Substitutions in a minibinder against Hyphomicrobium ADP-ribose pyrophosphatase

The target is ADP-ribose pyrophosphatase from Hyphomicrobium: MPRDAHDEACPILHDTAHRTGPWPRAAASAVLFRGESVLLVERGSDPDAGHWSLPGGTIEAGETAEEAARREAHEETGLYGHMEGLAGVYDVIDRDDNGNVVLHYVIACYFGSAVDGQPRPASDVRQAEFVALDKLQDLRLTNGTRCVIEKAWQLLAADVAQAVAKASERE

The starting minibinder: MARRYTYAEALREQMEINRELRRILRDLRELRRNGGDPAEIRALRRRLRRLARRALRMVEKVQEAWRAENQ

Backbone model:
Amino acid sequence: MPRDAHDEACPILHDTAHRTGPWPRAAASAVLFRGESVLLVERGSDPDAGHWSLPGGTIEAGETAEEAARREAHEETGLYGHMEGLAGVYDVIDRDDNGNVVLHYVIACYFGSAVDGQPRPASDVRQAEFVALDKLQDLRLTNGTRCVIEKAWQLLAADVAQAVAKASERE
Amino acid sequence: MARRYTYAEALREQMEINRELRRILRDLRELRRNGGDPAEIRALRRRLRRLARRALRMVEKVQEAWRAENQ
Repeated sequence: MPRDAHDEACPILHDTAHRTGPWPRAAASAVLFRGESVLLVERGSDPDAGHWSLPGGTIEAGETAEEAARREAHEETGLYGHMEGLAGVYDVIDRDDNGNVVLHYVIACYFGSAVDGQPRPASDVRQAEFVALDKLQDLRLTNGTRCVIEKAWQLLAADVAQAVAKASERE
Repeated sequence: MARRYTYAEALREQMEINRELRRILRDLRELRRNGGDPAEIRALRRRLRRLARRALRMVEKVQEAWRAENQ
């Protein structure tokens, strides 16, 4: 049976279960690291109930995408993050049986480090946890989440290694 | 000549290297703030140079392993 866009999980759809336009809409998400762990949330509502995703949601009028990523992380987990950069931009597009677009988010995903403290789930979030990068395979992640986390981690790792190499050369 | 890395193996090695980098950077920051021994600072910088070279190689290895296993 062919898979269509209706079956794919959306990492930030918890606050937009009712599919109303206009489309596309802008959204932001956050990849927040603490050591070698990343902040994830377990979704509590269908269709993603029981799946883990990045904190995130719709960008509100008057805020930047980075501000939205930070705000959504706090709203869903109680934690803020220091953003270090953009991990990427990706699209989530759903179509109905007639091929009409019924959802389209353009998602700006930022990465950085989480402040100290314990995450506290809120909103549609059933759990909020730091999950070790080498344990991600044990979770049921929404589509695209693992790939974005990997990209963000490699950007962070490359930034650190390059900064260190540059400092060593100046000597 | 080098044997292939699985993604899990490459990631674990990368994580270990990154932890060591952060530790050394923290130690350097403290020594500089507290007026530390120049010889100790030089030794840490030499360790950082070697580790940074490894870290850059590991970024590539992890990415290669990821592509091979996740296409």

All structures and binding outcomes here come from computation, and none has been measured.

1. The binder takes isoleucine in place of Leu11, phenylalanine in place of Met15, arginine in place of Asn18 and lysine in place of Val59. Predicted binding is greatly reduced. The variant has no reliable placement on the target. Two new charges near the target's nonpolar Ala157 may be costly, but no single substitution can be blamed.

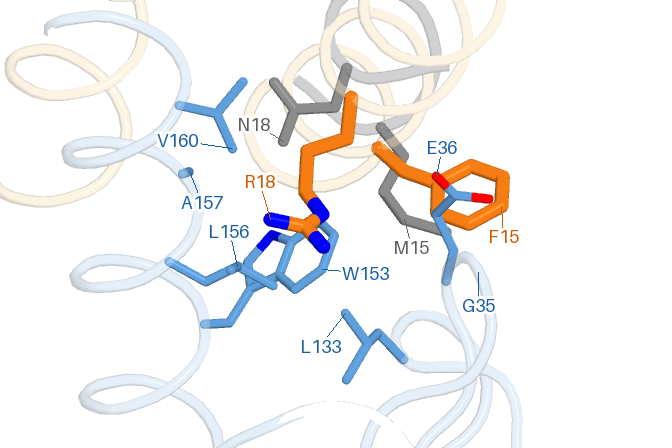
Phenylalanine in place of Met15 and arginine in place of Asn18, overlaid on the earlier pose near target Glu36, Trp153 and Ala157, with old side chains gray, new ones orange and target residues blue. Each close-up shows one of several predicted models, with close polar atoms joined by dashes; the text goes by what most predictions agree on, which may be fewer bonds.

2. With tyrosine in place of Arg49, predicted affinity falls sharply. Arg49, on the binder's second helix, rests against target Ser168. A rigid ring may fit there less easily than a flexible chain, though the variant's pose is too uncertain to tell.

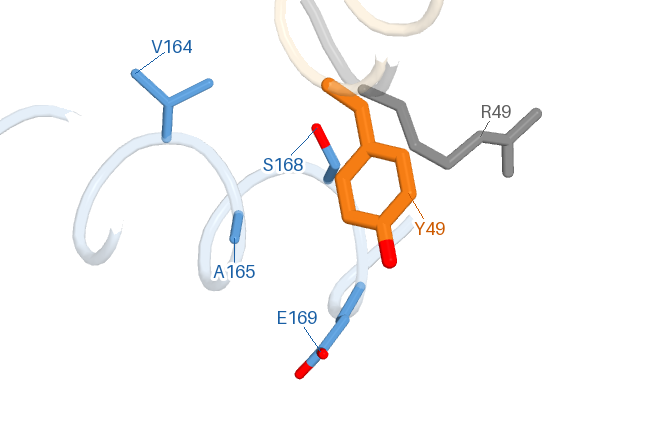
Tyrosine in place of Arg49, overlaid on the earlier pose near target Ser168 and Glu169.

3. Arginine in place of Met15 gives a poorer predicted binder. The methionine, on the first helix, lies against target loop residues Glu36, Leu133 and Asp134. The two acids might seem to invite arginine, yet no dependable pose emerges, suggesting that nonpolar packing matters more here.

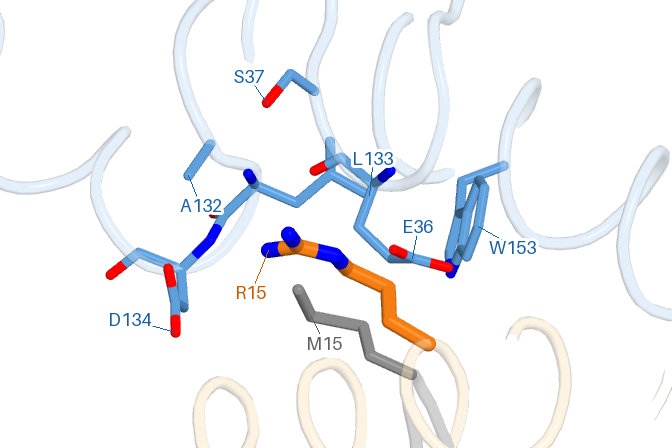
Arginine in place of Met15, overlaid on the earlier pose near target Glu36, Leu133 and Asp134.

4. Aspartate in place of Gln14 makes the modelled interaction much weaker. Gln14 hydrogen-bonds to target Trp153 and Gln154, whereas the variant cannot be placed with confidence. Aspartate is shorter and has no side-chain donor, so it probably cannot reproduce those bonds.

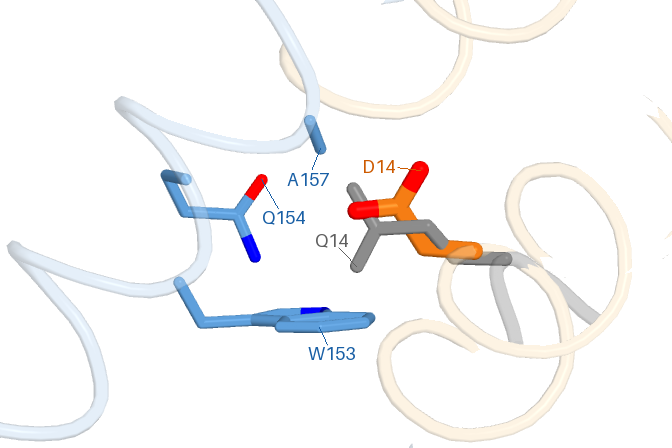
Aspartate in place of Gln14, overlaid on the earlier pose near target Trp153 and Gln154.

5. With phenylalanine in place of Trp66, predicted binding is improved. Both rings sit against target Arg146, Cys147 and Glu150, and binder Leu56 now also reaches target Ala158. The smaller ring may let the second helix settle more snugly. This variant replaces the starting design as the running best.

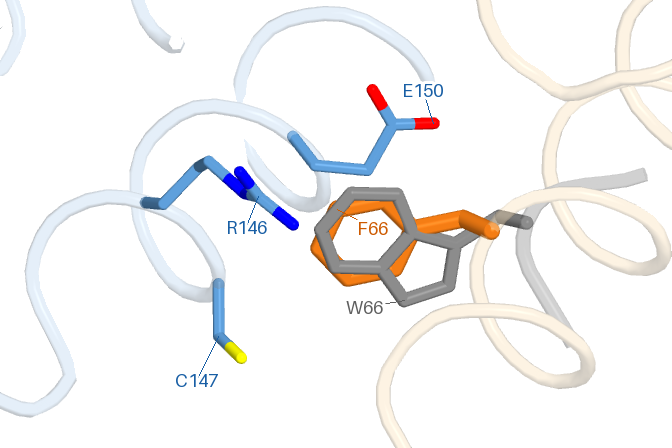
Phenylalanine in place of Trp66, with target Arg146, Cys147 and Glu150.

6. Lysine in place of Arg45 leaves predicted binding essentially unchanged. In the running best, the arginine only grazes target Ala167 and Ser168; lysine leans on Ser168. Both are long and positive, so probably little is at stake. Arg45 stays.

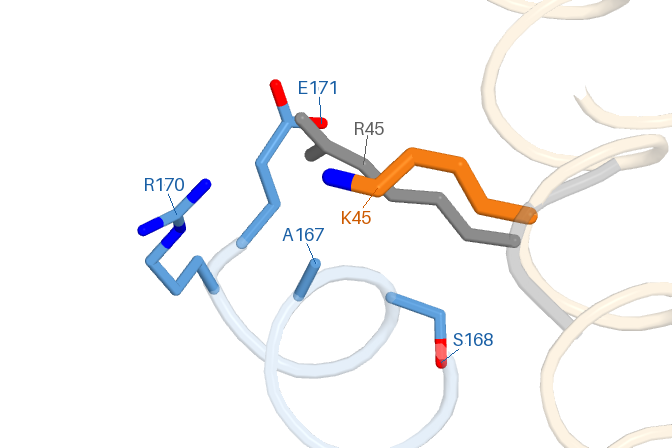
Lysine in place of Arg45, with target Ala167, Ser168 and Glu171.

7. Valine in place of Leu21 comes out behind in the prediction. The contacts do not explain this: valine meets target Val164, which leucine only skims, and binder Leu48 and Arg49 gain contacts with target Ser168 and Glu169. The cost may lie within the binder, where a shorter side chain could pack less well.

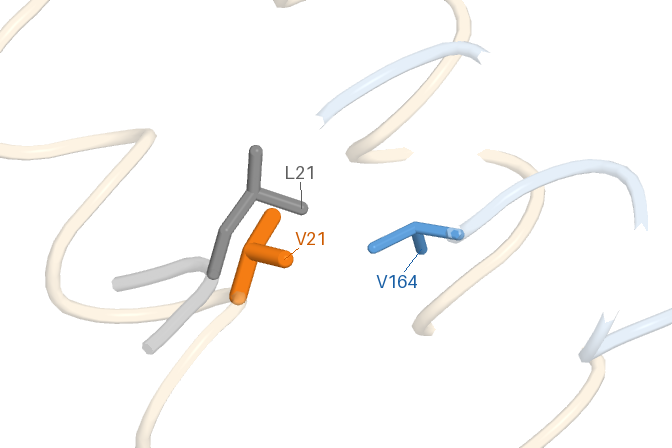
Valine in place of Leu21, with target Val164.

8. With asparagine in place of Met15, predicted affinity falls steeply. Asparagine keeps the contact with target Glu36 and adds a hydrogen bond to target Trp153. Together with trial 3, this suggests that a polar group is a poor trade for nonpolar bulk here.

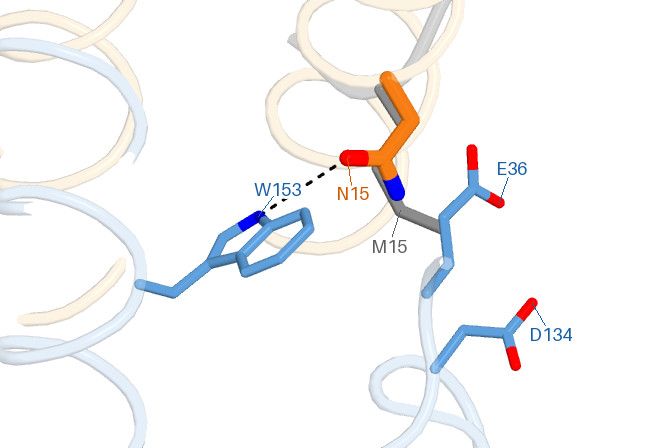
Asparagine in place of Met15, with target Glu36, Asp134 and Trp153.

9. Leucine in place of Asn18 makes the modelled interaction much stronger. The asparagine hardly reaches target Trp153 and Ala157, while leucine settles against Trp153. Covering a hydrophobic surface with a similarly sized nonpolar side chain is the likely benefit, and leucine also suits a helix better. Leu18 joins Phe66 in the running best.

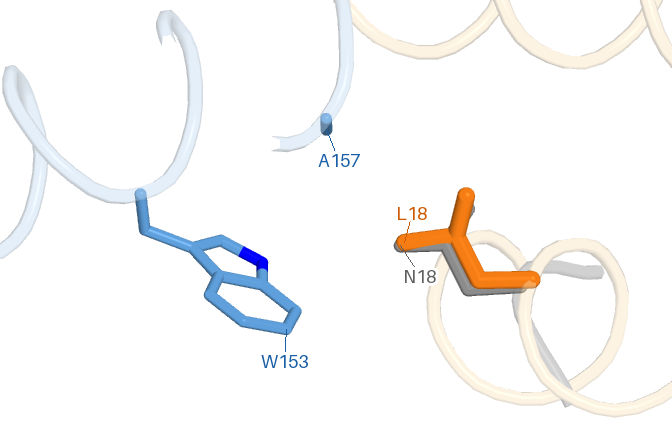
Leucine in place of Asn18, with target Trp153 and Ala157.

10. Serine in place of Arg19 reduces predicted binding. Arg19 forms a salt bridge with target Glu36, while the short serine makes no lasting contact with the target. Losing the charge pair seems to outweigh a new contact between binder Leu18 and target Ala157.

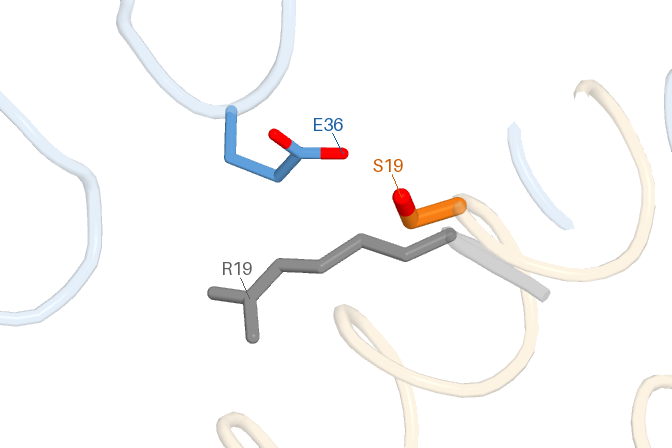
Serine in place of Arg19, with target Glu36.

11. Alanine in place of Val62 yields a far poorer predicted binder. Valine presses against target Gln154, which alanine scarcely reaches. Removing two methyl groups probably leaves a gap, and binder Leu11's added contacts with target Asp134 and Trp153 do not compensate.

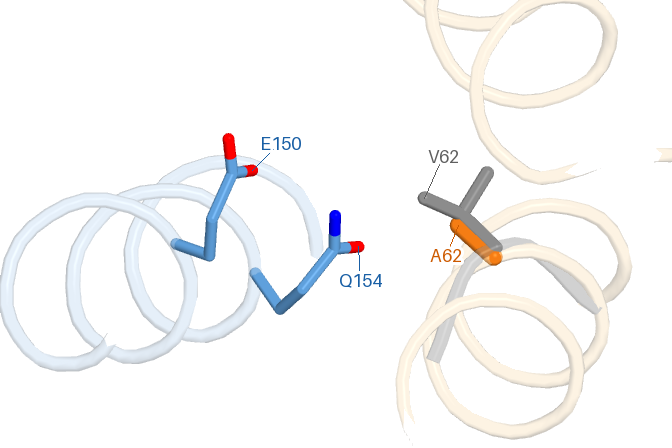
Alanine in place of Val62, with target Glu150 and Gln154.

12. With alanine in place of Leu56, predicted affinity holds about level. Packing against target Ala161 and Gln162 dwindles to a light touch on Ala161, while binder Met15 and Leu48 pick up target Asp134 and Ser168. Either these gains offset the loss or the leucine contributes little. The running best keeps Leu56.

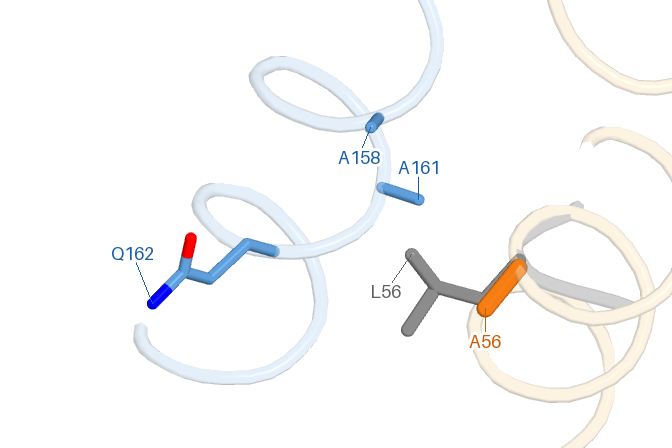
Alanine in place of Leu56, with target Ala158, Ala161 and Gln162.

13. This trial puts arginine in place of each of Gln14, Met15 and Leu56, and tryptophan in place of Phe66. It comes out far behind in the prediction. The binder adopts a different pose, with Arg14 and Arg15 forming salt bridges to target Glu84, and Arg14 also to target Asp159. Binder Arg56 has no stable partner, and Trp66 hydrogen-bonds to target Glu150. The new charge pairs apparently cannot replace the original fit, though the four effects cannot be separated.

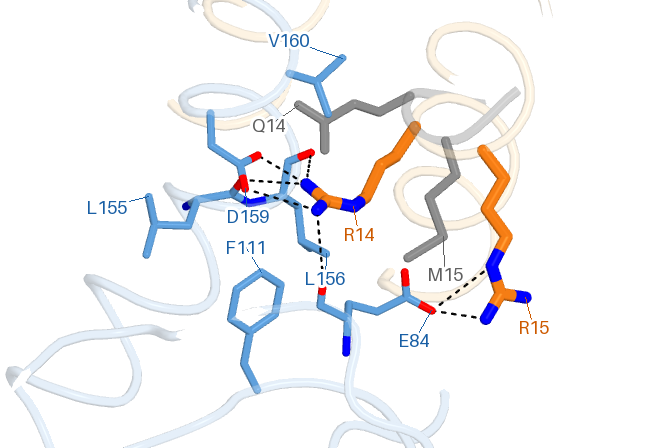
Arginine in place of Gln14 and of Met15, with the old binder overlaid on the new pose near target Glu84, Leu156 and Asp159.

14. With serine in place of Val62, the modelled interaction gets much weaker. Serine hydrogen-bonds to target Gln154 where valine supplied packing, and extra contacts from binder Leu11 and Met15 do not rescue it. As with alanine, lost nonpolar bulk is the likely cause.

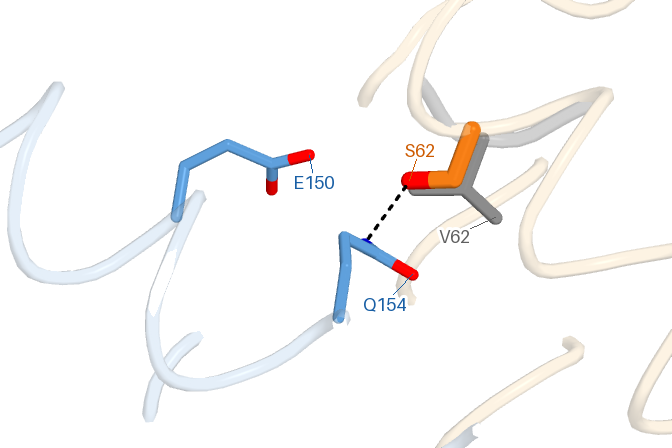
Serine in place of Val62, with target Glu150 and Gln154.

15. Methionine in place of Phe66 lowers predicted affinity. The ring covers target Arg146, Cys147 and Glu150, but methionine merely brushes Glu150 and Gln154, and binder Gln63 loses its contact with target Gln154. Since tryptophan also covers this patch, a flat aromatic face seems to suit it better than a flexible chain.

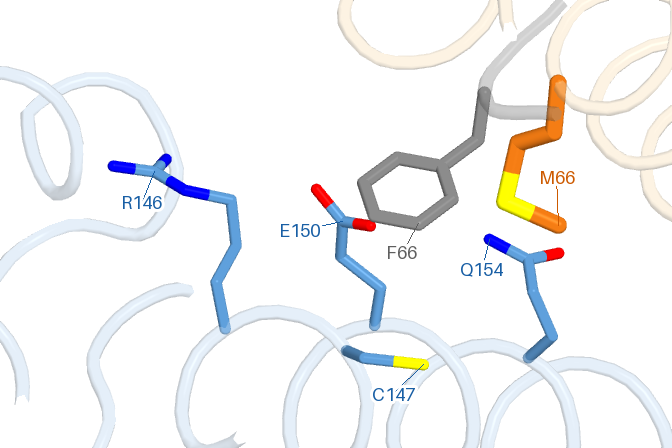
Methionine in place of Phe66, with target Arg146, Cys147 and Glu150.

16. The binder takes leucine in place of Ala8, phenylalanine in place of Met15, isoleucine in place of Leu21 and leucine in place of Ala55. Predicted affinity rises. Leu8 reaches target Asp134, where alanine had no steady partner. Phe15 keeps methionine's contacts with target Glu36 and Leu133 and adds Asp134 and Trp153. Leu55 turns a faint touch on target Ala161 into packing across Ala157, Val160 and Ala161, while Ile21, like leucine, only skims target Val164. Binder Leu11 and Arg12 also engage target Asp134, the arginine through a salt bridge, although binder Leu56 and Val59 lose target Gln162 and Ala158, respectively. Broader nonpolar coverage plausibly explains the gain, but the credit belongs to the set. All four enter the running best.

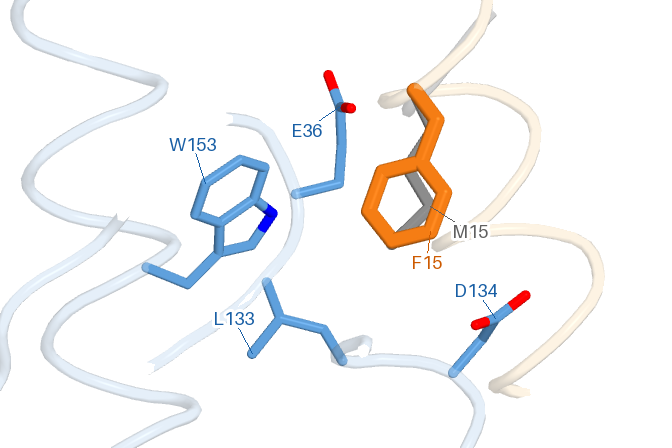
Phenylalanine in place of Met15, with target Glu36, Leu133, Asp134 and Trp153.

17. Asparagine in place of Arg45 leaves predicted binding about the same. In this running best, Arg45 forms a salt bridge with target Glu171. Asparagine lies against target Ser168 and Glu171, and binder Arg32 takes over the salt bridge, which may cancel the loss. The substitution is not carried forward.

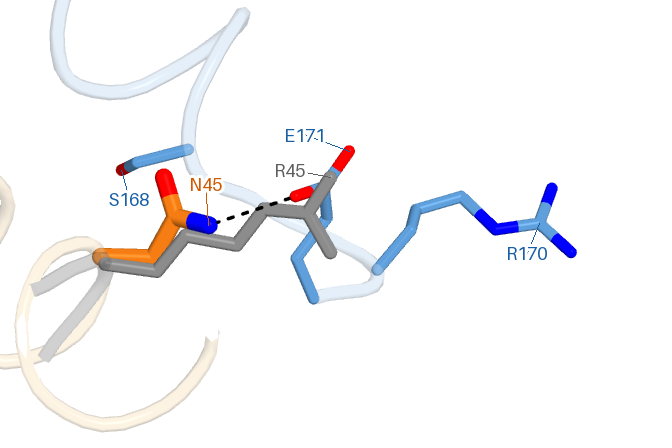
Asparagine in place of Arg45, with target Ser168, Arg170 and Glu171.

The best design overall comes from trial 16 and is a far better predicted binder than the start, with a confidently modelled interface. It carries Leu8, Phe15, Leu18, Ile21, Leu55 and Phe66: MARRYTYLEALREQFEILREIRRILRDLRELRRNGGDPAEIRALRRRLRRLARRLLRMVEKVQEAFRAENQ

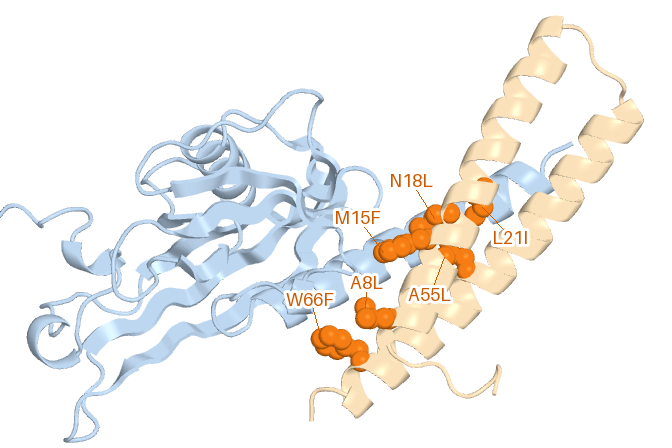
The final complex, with the target pale blue, the binder pale orange and side chains that differ from the start as orange spheres.

Against this target, the predictions favor close nonpolar packing along the helix that runs through target Arg146, Trp153 and Ala161. On the binder, that means leucine at 18, the clearest single gain, valine at 62, and an aromatic ring at 66, preferably phenylalanine. Binder position 15 appears to need a large nonpolar side chain, although Phe15, Leu8, Ile21 and Leu55 are supported only as a group.

The predictions also favor keeping binder Gln14 for its hydrogen bonds to target Trp153 and Gln154, along with binder Arg49 and the arginines near target Glu36. Of those, Arg19 matters when tested, though Arg22 makes the salt bridge in the final model. Binder positions 45 and 56 tolerate the single substitutions tried. The changes to avoid are aspartate at 14, arginine or asparagine at 15, serine at 19, valine at 21, tyrosine at 49, alanine or serine at 62, and methionine at 66. At 15 and 62 especially, a new hydrogen bond is not predicted to repay the loss of nonpolar bulk.